# Fitting a nanobody to an archaeal winged helix domain

A tryptophan ends the chain of our target, an ArnR1-like winged helix-turn-helix domain-containing protein from Archaea. Its broad ring lies in a loop, sharing a site with helical residues from near the start of the chain.

Target sequence: MSDIGIVLSNPLRAKIFKAICEGEDPENVAKRARIPTLLLKREIDFLIEKGIIELSDNRYVPTEKGRKIYESIEW

Starting nanobody: QVQLVESGGGLVRTGGSLRLSCAASGSTYRKYIFKWYRQAPGLQREWIATIIRPDIIEYASSVEGRFTGSRENEETVYLYLNNLEPEDTAVYYCEVITIRDFDQYWGQGTQVTVSS

Predicted structure:
């Protein structure tokens, strides 16, 4: 499965990923979209496991791989 | 709001082929992800394929190699069903997800029946 497919195949994951790449705290997106905290954490952990995002200075940010994925999607 | 129209279902013999289509309309924002599902009587709905872009298509293992998705344009996708077996008998559904808002829309379904 392609990296773009990993992100876009799940609408929740795509929403969380987009927010992180745009510098928004994913917890704010989760509150707006009424996403349960455990589900949010599961999707964040998955994105970290895939090397798409990382934790830096207590903030989730895209990796180089994540930035390339984000730039390849027509939002 | 988005309207979906599936078509192309029908009755075929084992080993036959069909082409399903799904067309989305009614939104000014036309960036869509398309998904195909099927549901046989008495069973849970099964994901079959996700069509993100013409070059990014994913398949369930149960249909990989027999079914082929394609994307004609931003609003229309196909699912080619080849080497059909009686177990492929189901109502086939299209779902679209808008990239702007991640809203989900479903079609009415199209019946595929495979006779022995």
């Amino acid at each position: 499965m392609s990296d773009i497919g990993i992100v876009l195949s799940n609408p929740l994951r795509a929403k969380i990923f987009k927010a992180i790449c745009e510098g928004e705290d994913p917890e704010n997106v989760a509150k707006r979209a009424r996403i349960p905290t455990l589900l949010l954490k599961r999707e964040i952990d998955f994105l970290i496991e895939k090397g798409i995002i990382e934790l830096s200075d207590n903030r989730y940010v895209p990796t180089e791989k994540g930035r390339k994925i984000y730039e390849s999607i027509e939002w | 709001q988005v309207q979906l129209v599936e078509s192309g279902g029908g009755l075929v013999r084992t080993g036959g082929s069909l082409r399903l289509s799904c067309a989305a309309s009614g939104s000014t924002y036309r960036k869509y992800i398309f998904k195909w599902y099927r549901q046989a009587p008495g069973l849970q709905r099964e994901w079959i394929a996700t069509i993100i872009r013409p070059d990014i298509i994913e398949y369930a293992s149960s249909v990989e190699g027999r079914f082929t998705g394609s994307r004609e344009n931003e609003e229309t996708v196909y699912l080619y069903l080849n080497n059909l077996e009686p177990e492929d008998t189901a109502v086939y559904y299209c779902e679209v997800i808008t990239i702007r808002d991640f809203d989900q829309y479903w079609g009415q379904g199209t019946q595929v029946t495979v006779s022995s």

All structures and binding outcomes here are computed predictions, not measurements. Numbering runs sequentially along each chain, without an antibody scheme.

At the start, the binder's CDR1 loop sets Ile33 against target Leu8 and pairs Lys31 with target Glu74. CDR2 covers the target's opening residues and reaches its Ser72. In CDR3, Ile97 meets target Pro11, and Ile99 meets that terminal tryptophan, Trp75. Each round makes swaps in the current lead, the best design so far.

## The helical surface and Ser72

Round 1. What does Ile33Val/Phe102Leu do?

Result: Predicted affinity is higher, and this becomes the current lead. Val33 keeps the contact with target Leu8. In CDR3, Leu102 still meets target Ala14 and Lys15 but trades Lys18 for Trp75. Binder Gln104 gains target Pro11, while Ile52 loses target Leu8. Smaller hydrophobic side chains may seat better, though neither swap can be credited alone.

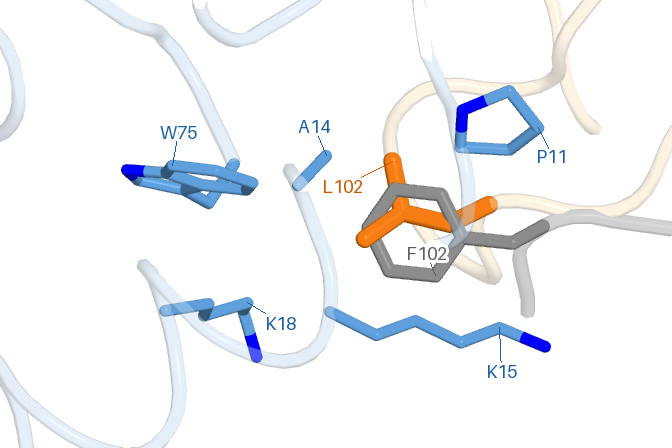
Phe102Leu near target Ala14, Lys15, Lys18 and Trp75, with the old side chain gray, the new one orange and target residues blue. These views use one predicted model apiece and draw its polar contacts as dashes; only those that persist from model to model count as bonds in the text.

Round 2. How does Pro54Lys fare in CDR2?

Result: It ranks about the same and is not kept. Neither residue makes steady contact with the target, which may be why.

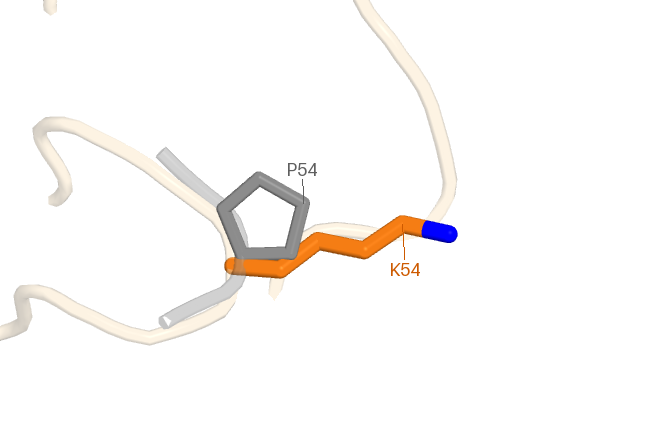
Pro54Lys, with no target residue close enough to draw.

Round 3. What about Ile52Leu/Arg53Pro/Asp101His/Gln104Val?

Result: The design ranks better, and all four swaps carry forward. Position 52 keeps target Gly5 and exchanges Ile4 for Leu8. Pro53 gives up arginine's hydrogen bond to the target's Ser72 backbone. His101 only grazes target Lys15, as aspartate does, and Val104 takes over glutamine's contact with target Pro11. Valine plausibly suits that nonpolar ring, but its share of the gain is unknown.

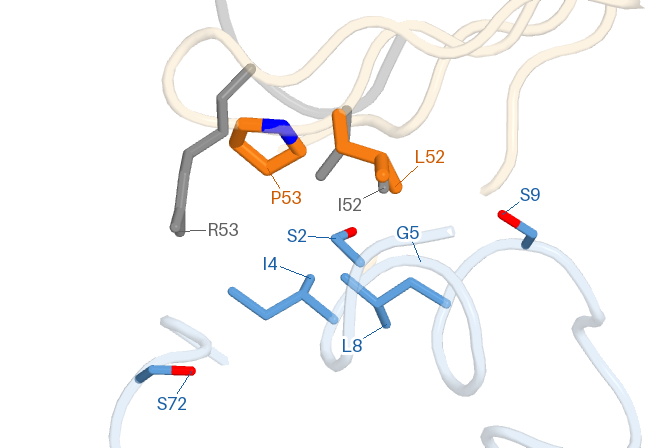
Ile52Leu/Arg53Pro beside target Ile4, Gly5, Leu8 and Ser72.

## The target's two ends and Leu8

Round 4. What happens with Lys31Ser/Glu58Trp?

Result: It ranks far worse, with no reliable placement on the target. In the current lead, Lys31 forms a salt bridge with target Glu74, while Glu58 in CDR2 lies against target Met1 and hydrogen-bonds to Ser2. Removing both charges probably strips polar anchors from both ends of the target chain.

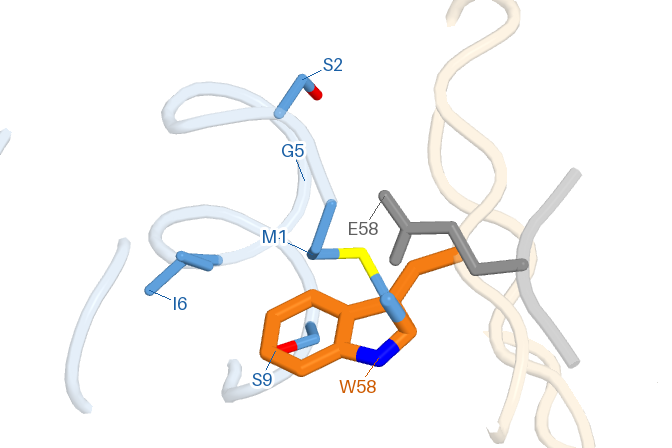
Glu58Trp near target Met1, Ser2 and Gly5.

Round 5. How does CDR3 respond to Arg100Tyr?

Result: Predicted affinity is much lower. Both side chains merely brush target Trp75, so the contacts do not explain the drop.

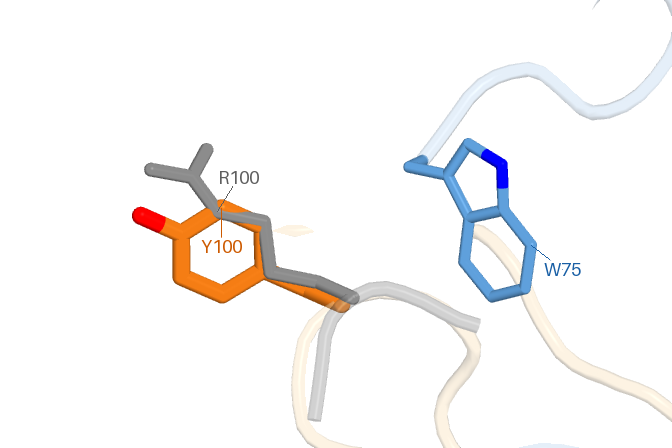
Arg100Tyr beside target Trp75.

Round 6. What does Val33Phe change?

Result: The variant ranks far worse. Phenylalanine still meets target Leu8, but binder Leu52 shifts from target Gly5 to Ile4, and binder Glu58 settles against target Ser2. The large ring may be displacing its neighbours.

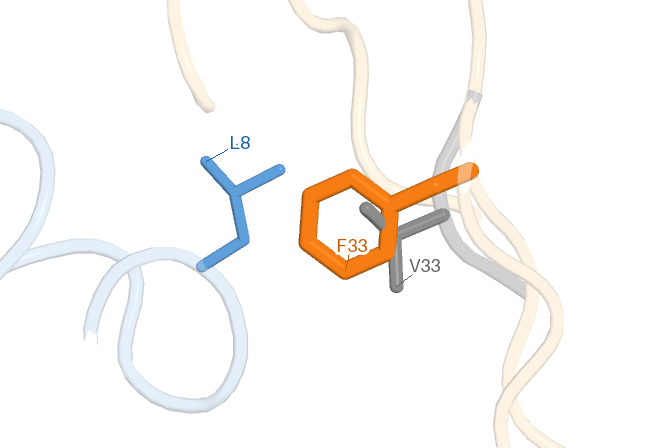
Val33Phe beside target Leu8.

Round 7. Where does Leu52Gly/Ile99Leu rank?

Result: Worse than the current lead. Gly52 loses target Gly5 and Leu8, while Leu99 keeps target Trp75 and adds Ile73. Binder Trp47 and Pro53 gain target Met1 and Leu8 respectively, and Lys31 bonds to the target's Glu74 backbone. These additions may not repay the loss of leucine's bulk over the helix.

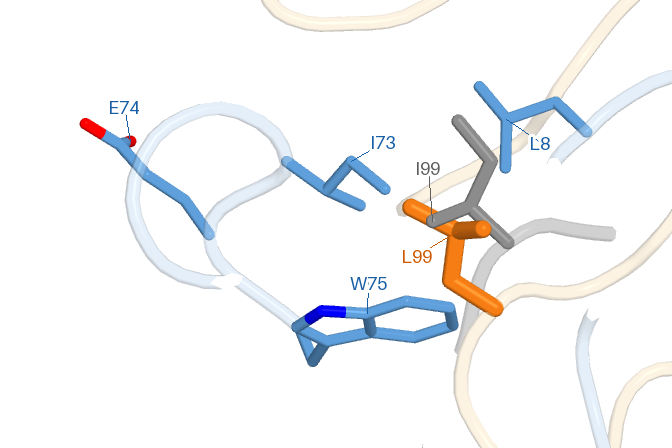
Ile99Leu among target Leu8, Ile73, Glu74 and Trp75.

## CDR3 and its neighbouring loops

Round 8. What is the effect of Leu102Lys?

Result: It ranks far worse, and no dependable binding arrangement emerges. Leucine nestles among target Ala14, Lys15 and Trp75. Lysine would bring a positive charge into that largely nonpolar spot beside another lysine, a likely mismatch.

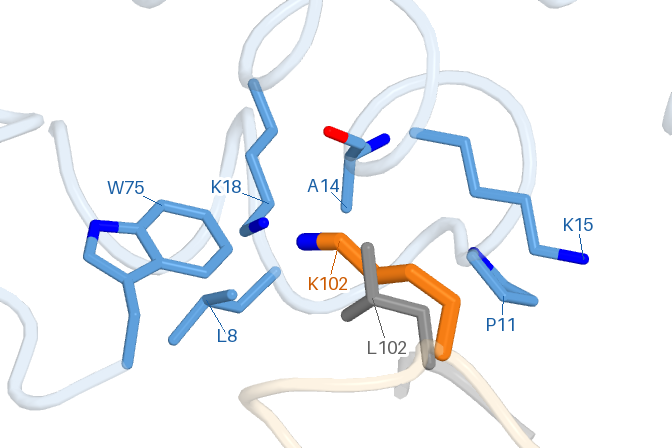
Leu102Lys laid onto the earlier design's pose, near target Ala14, Lys15 and Trp75.

Round 9. And Thr98Val?

Result: Predicted affinity is essentially unchanged, so threonine stays. The two residues are similar in shape, and neither steadily touches the target from this CDR3 position.

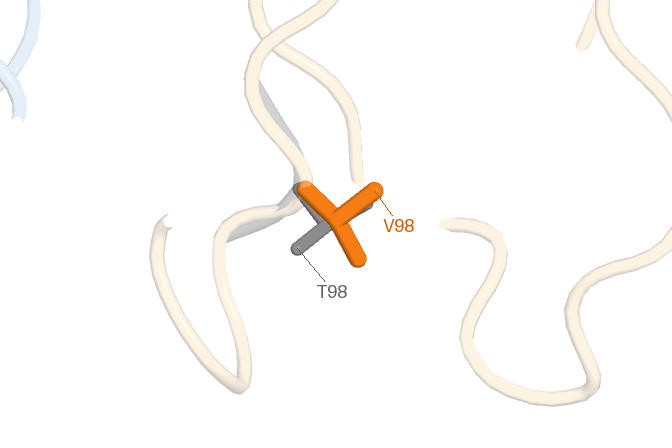
Thr98Val, with no target residue near enough to show.

Round 10. How does Val33Pro fare?

Result: The ranking is far worse, and the binder's placement becomes uncertain. Valine rests against target Leu8. Proline is also small and nonpolar, but it restricts the backbone and lacks an amide hydrogen, so it may distort CDR1.

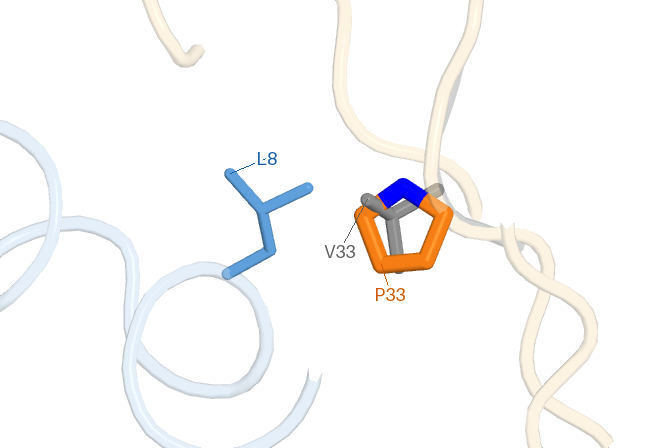
Val33Pro beside target Leu8.

Round 11. What does Pro54Lys do in the current lead?

Result: Predicted affinity is higher, and the swap is kept. Where proline has no steady contact, Lys54 hydrogen-bonds to the target's Ser72 backbone, and binder Pro53 now meets target Leu8. In round 2, where this swap is neutral, Arg53 already bonds to that backbone. Its removal in round 3 plausibly leaves lysine a job to do, an example of how a swap's value can depend on its neighbours.

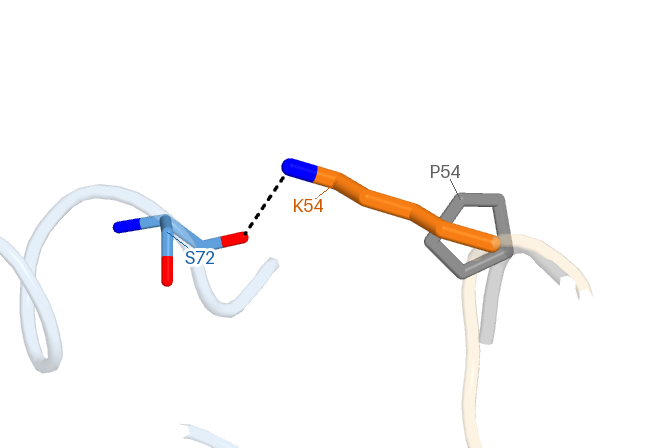
Pro54Lys beside target Ser72.

## CDR2 and CDR3 around Gly5 and Pro11

Round 12. What comes of Tyr29Asn/Leu52Ser/Ile99Phe/Leu102Val?

Result: It ranks far worse, without a trustworthy model of the complex. In the current lead, Tyr29, Ile99 and Leu102 all touch target Trp75, and Tyr29 also hydrogen-bonds to the target backbone at Glu74 and Trp75. Leu52 covers target Gly5. Reshaping the tryptophan's surroundings may be costly, but no single swap can be blamed.

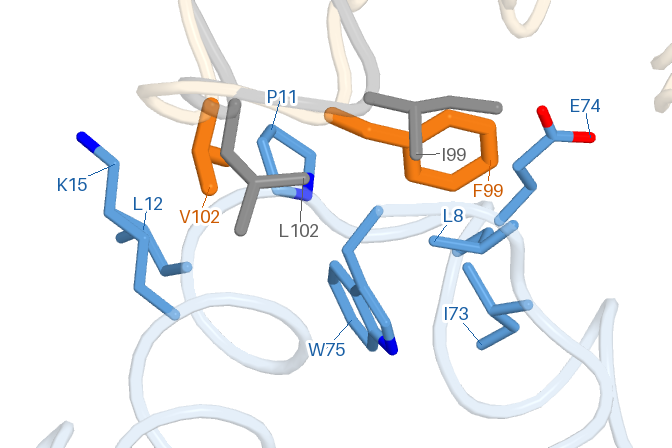
Ile99Phe/Leu102Val laid onto the earlier design's pose, near target Leu8, Pro11, Lys15 and Trp75.

Round 13. What about Leu52His/Lys54Leu/Ile97Trp/Arg100Phe?

Result: Predicted affinity is far lower, and the binder cannot be placed with confidence. The replaced residues respectively cover target Gly5, bond to Ser72, meet Pro11 and graze Trp75. Leucine cannot make lysine's side-chain hydrogen bond, and tryptophan may crowd target Pro11, though the effects cannot be separated.

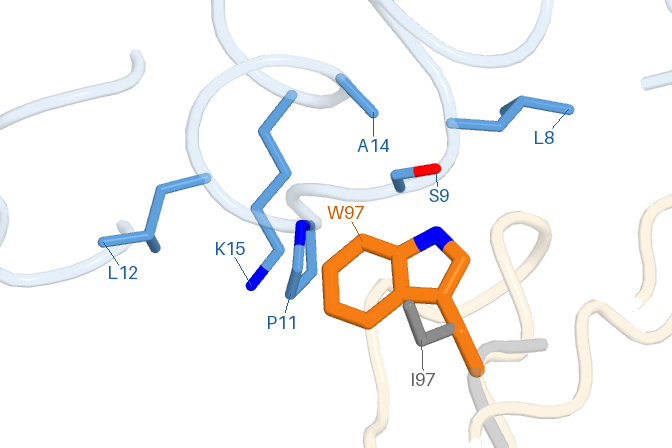
Ile97Trp laid onto the earlier design's pose, near target Leu8, Ser9, Pro11 and Leu12.

Round 14. What does Leu52Phe do?

Result: It ranks worse. Leucine touches target Gly5, whereas phenylalanine also reaches Leu8 and Ser9. Wider contact need not mean a better fit, and the rigid ring may sit awkwardly against the helix.

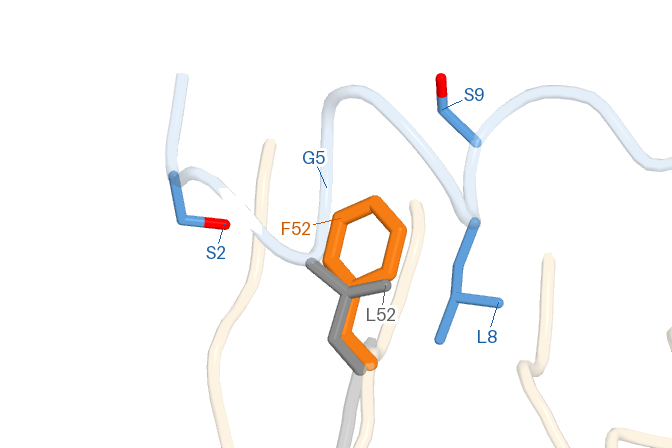
Leu52Phe near target Gly5, Leu8 and Ser9.

Round 15. How does Leu52Ile/Ile97Thr/His101Asn/Val104Gln compare?

Result: Its predicted affinity is much lower. Ile52 touches target Leu8 as well as Gly5, and Asn101 loses histidine's faint contact with target Lys15. Thr97 and Gln104 still meet target Pro11, but are more polar. Binder Pro53 loses target Leu8, and Glu58 loses its hydrogen bonds to target Ser2. Both the added polarity and these indirect losses could contribute.

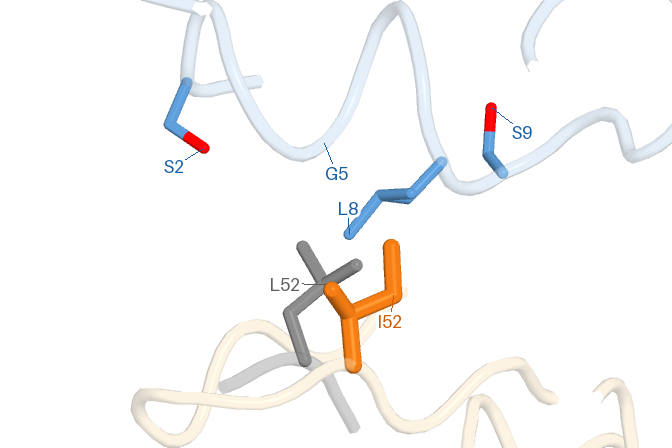
Leu52Ile near target Ser2, Gly5 and Leu8.

## Side chains facing Leu8, Ser72 and Trp75

Round 16. What happens with Val33Gly/Val104Lys?

Result: The design ranks far worse and has no reliable position on the target. The valines meet target Leu8 and Pro11. Glycine removes a side chain and lysine adds a charge, so either could spoil a nonpolar contact.

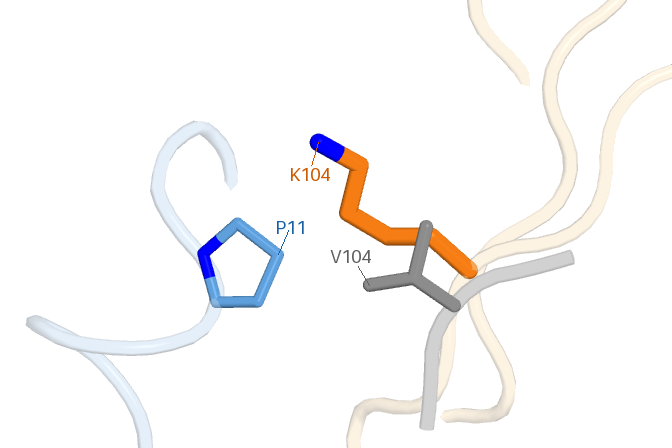
Val104Lys beside target Pro11.

Round 17. How does CDR2 respond to Pro53Val/Lys54Phe?

Result: Predicted affinity is far lower. Proline sits against target Leu8, but valine only skims it and Ile4. Phe54 leans on target Ile4 and Ser72 without lysine's hydrogen bond. Losing that bond or proline's stiffness may explain the fall.

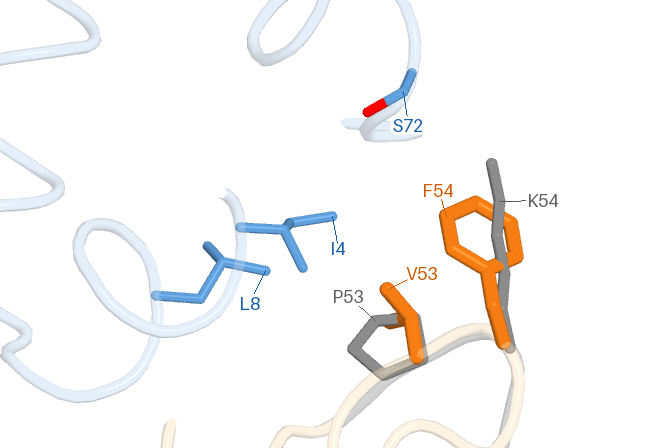
Pro53Val/Lys54Phe near target Ile4, Leu8 and Ser72.

Round 18. Where does Ile99Phe/Leu102Ile rank?

Result: Far worse, with the binding arrangement unresolved. Ile99 and Leu102 both meet target Trp75, and Leu102 also touches target Ala14 and Lys15. Both replacements remain hydrophobic, which suggests that size and branching matter here too.

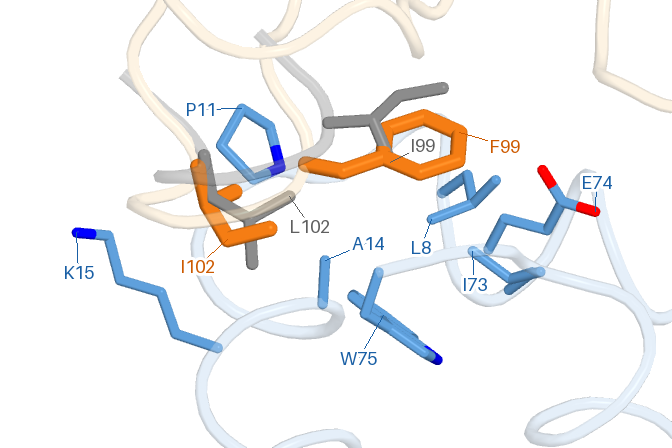
Ile99Phe/Leu102Ile near target Ala14, Lys15 and Trp75.

## The whole interface

The best design combines rounds 1, 3 and 11, carrying Ile33Val/Ile52Leu/Arg53Pro/Pro54Lys/Asp101His/Phe102Leu/Gln104Val. It ranks far better than the start, and its interface is predicted with confidence.

Final nanobody: QVQLVESGGGLVRTGGSLRLSCAASGSTYRKYVFKWYRQAPGLQREWIATILPKDIIEYASSVEGRFTGSRENEETVYLYLNNLEPEDTAVYYCEVITIRHLDVYWGQGTQVTVSS

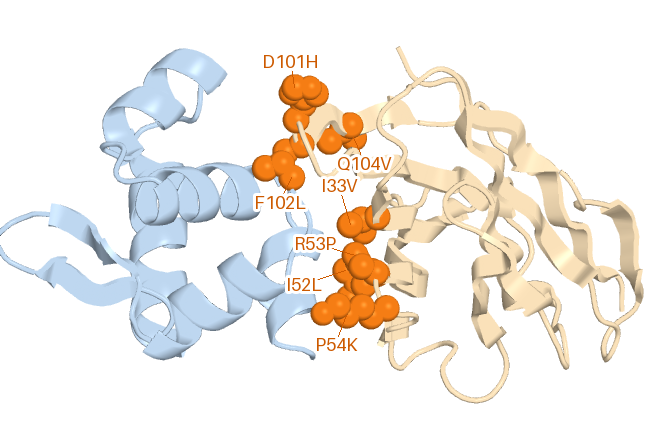
The whole final complex, with the target pale blue, the binder pale orange and side chains that differ from the start as orange spheres.

The predictions favor modest nonpolar side chains over the target's helices: binder Val33 and Pro53 on Leu8, binder Leu52 on Gly5, and binder Ile97 and Val104 on Pro11. Around target Trp75, they favor keeping Tyr29, Ile99 and Leu102, the last also reaching target Ala14 and Lys15.

Polar contacts complete the modelled interface. Binder Lys31 pairs with target Glu74, and binder Glu58 bonds to target Ser2. Binder Lys35 and Lys54 donate hydrogen bonds to the target backbone at Ser9 and Ser72.

The predictions disfavor phenylalanine at binder positions 33 and 52, proline at 33, lysine at 102 and, for unclear reasons, tyrosine at 100. Combined swaps also caution, less specifically, against removing the polar anchors, putting polar groups on target Pro11 or reshaping the side chains around target Trp75.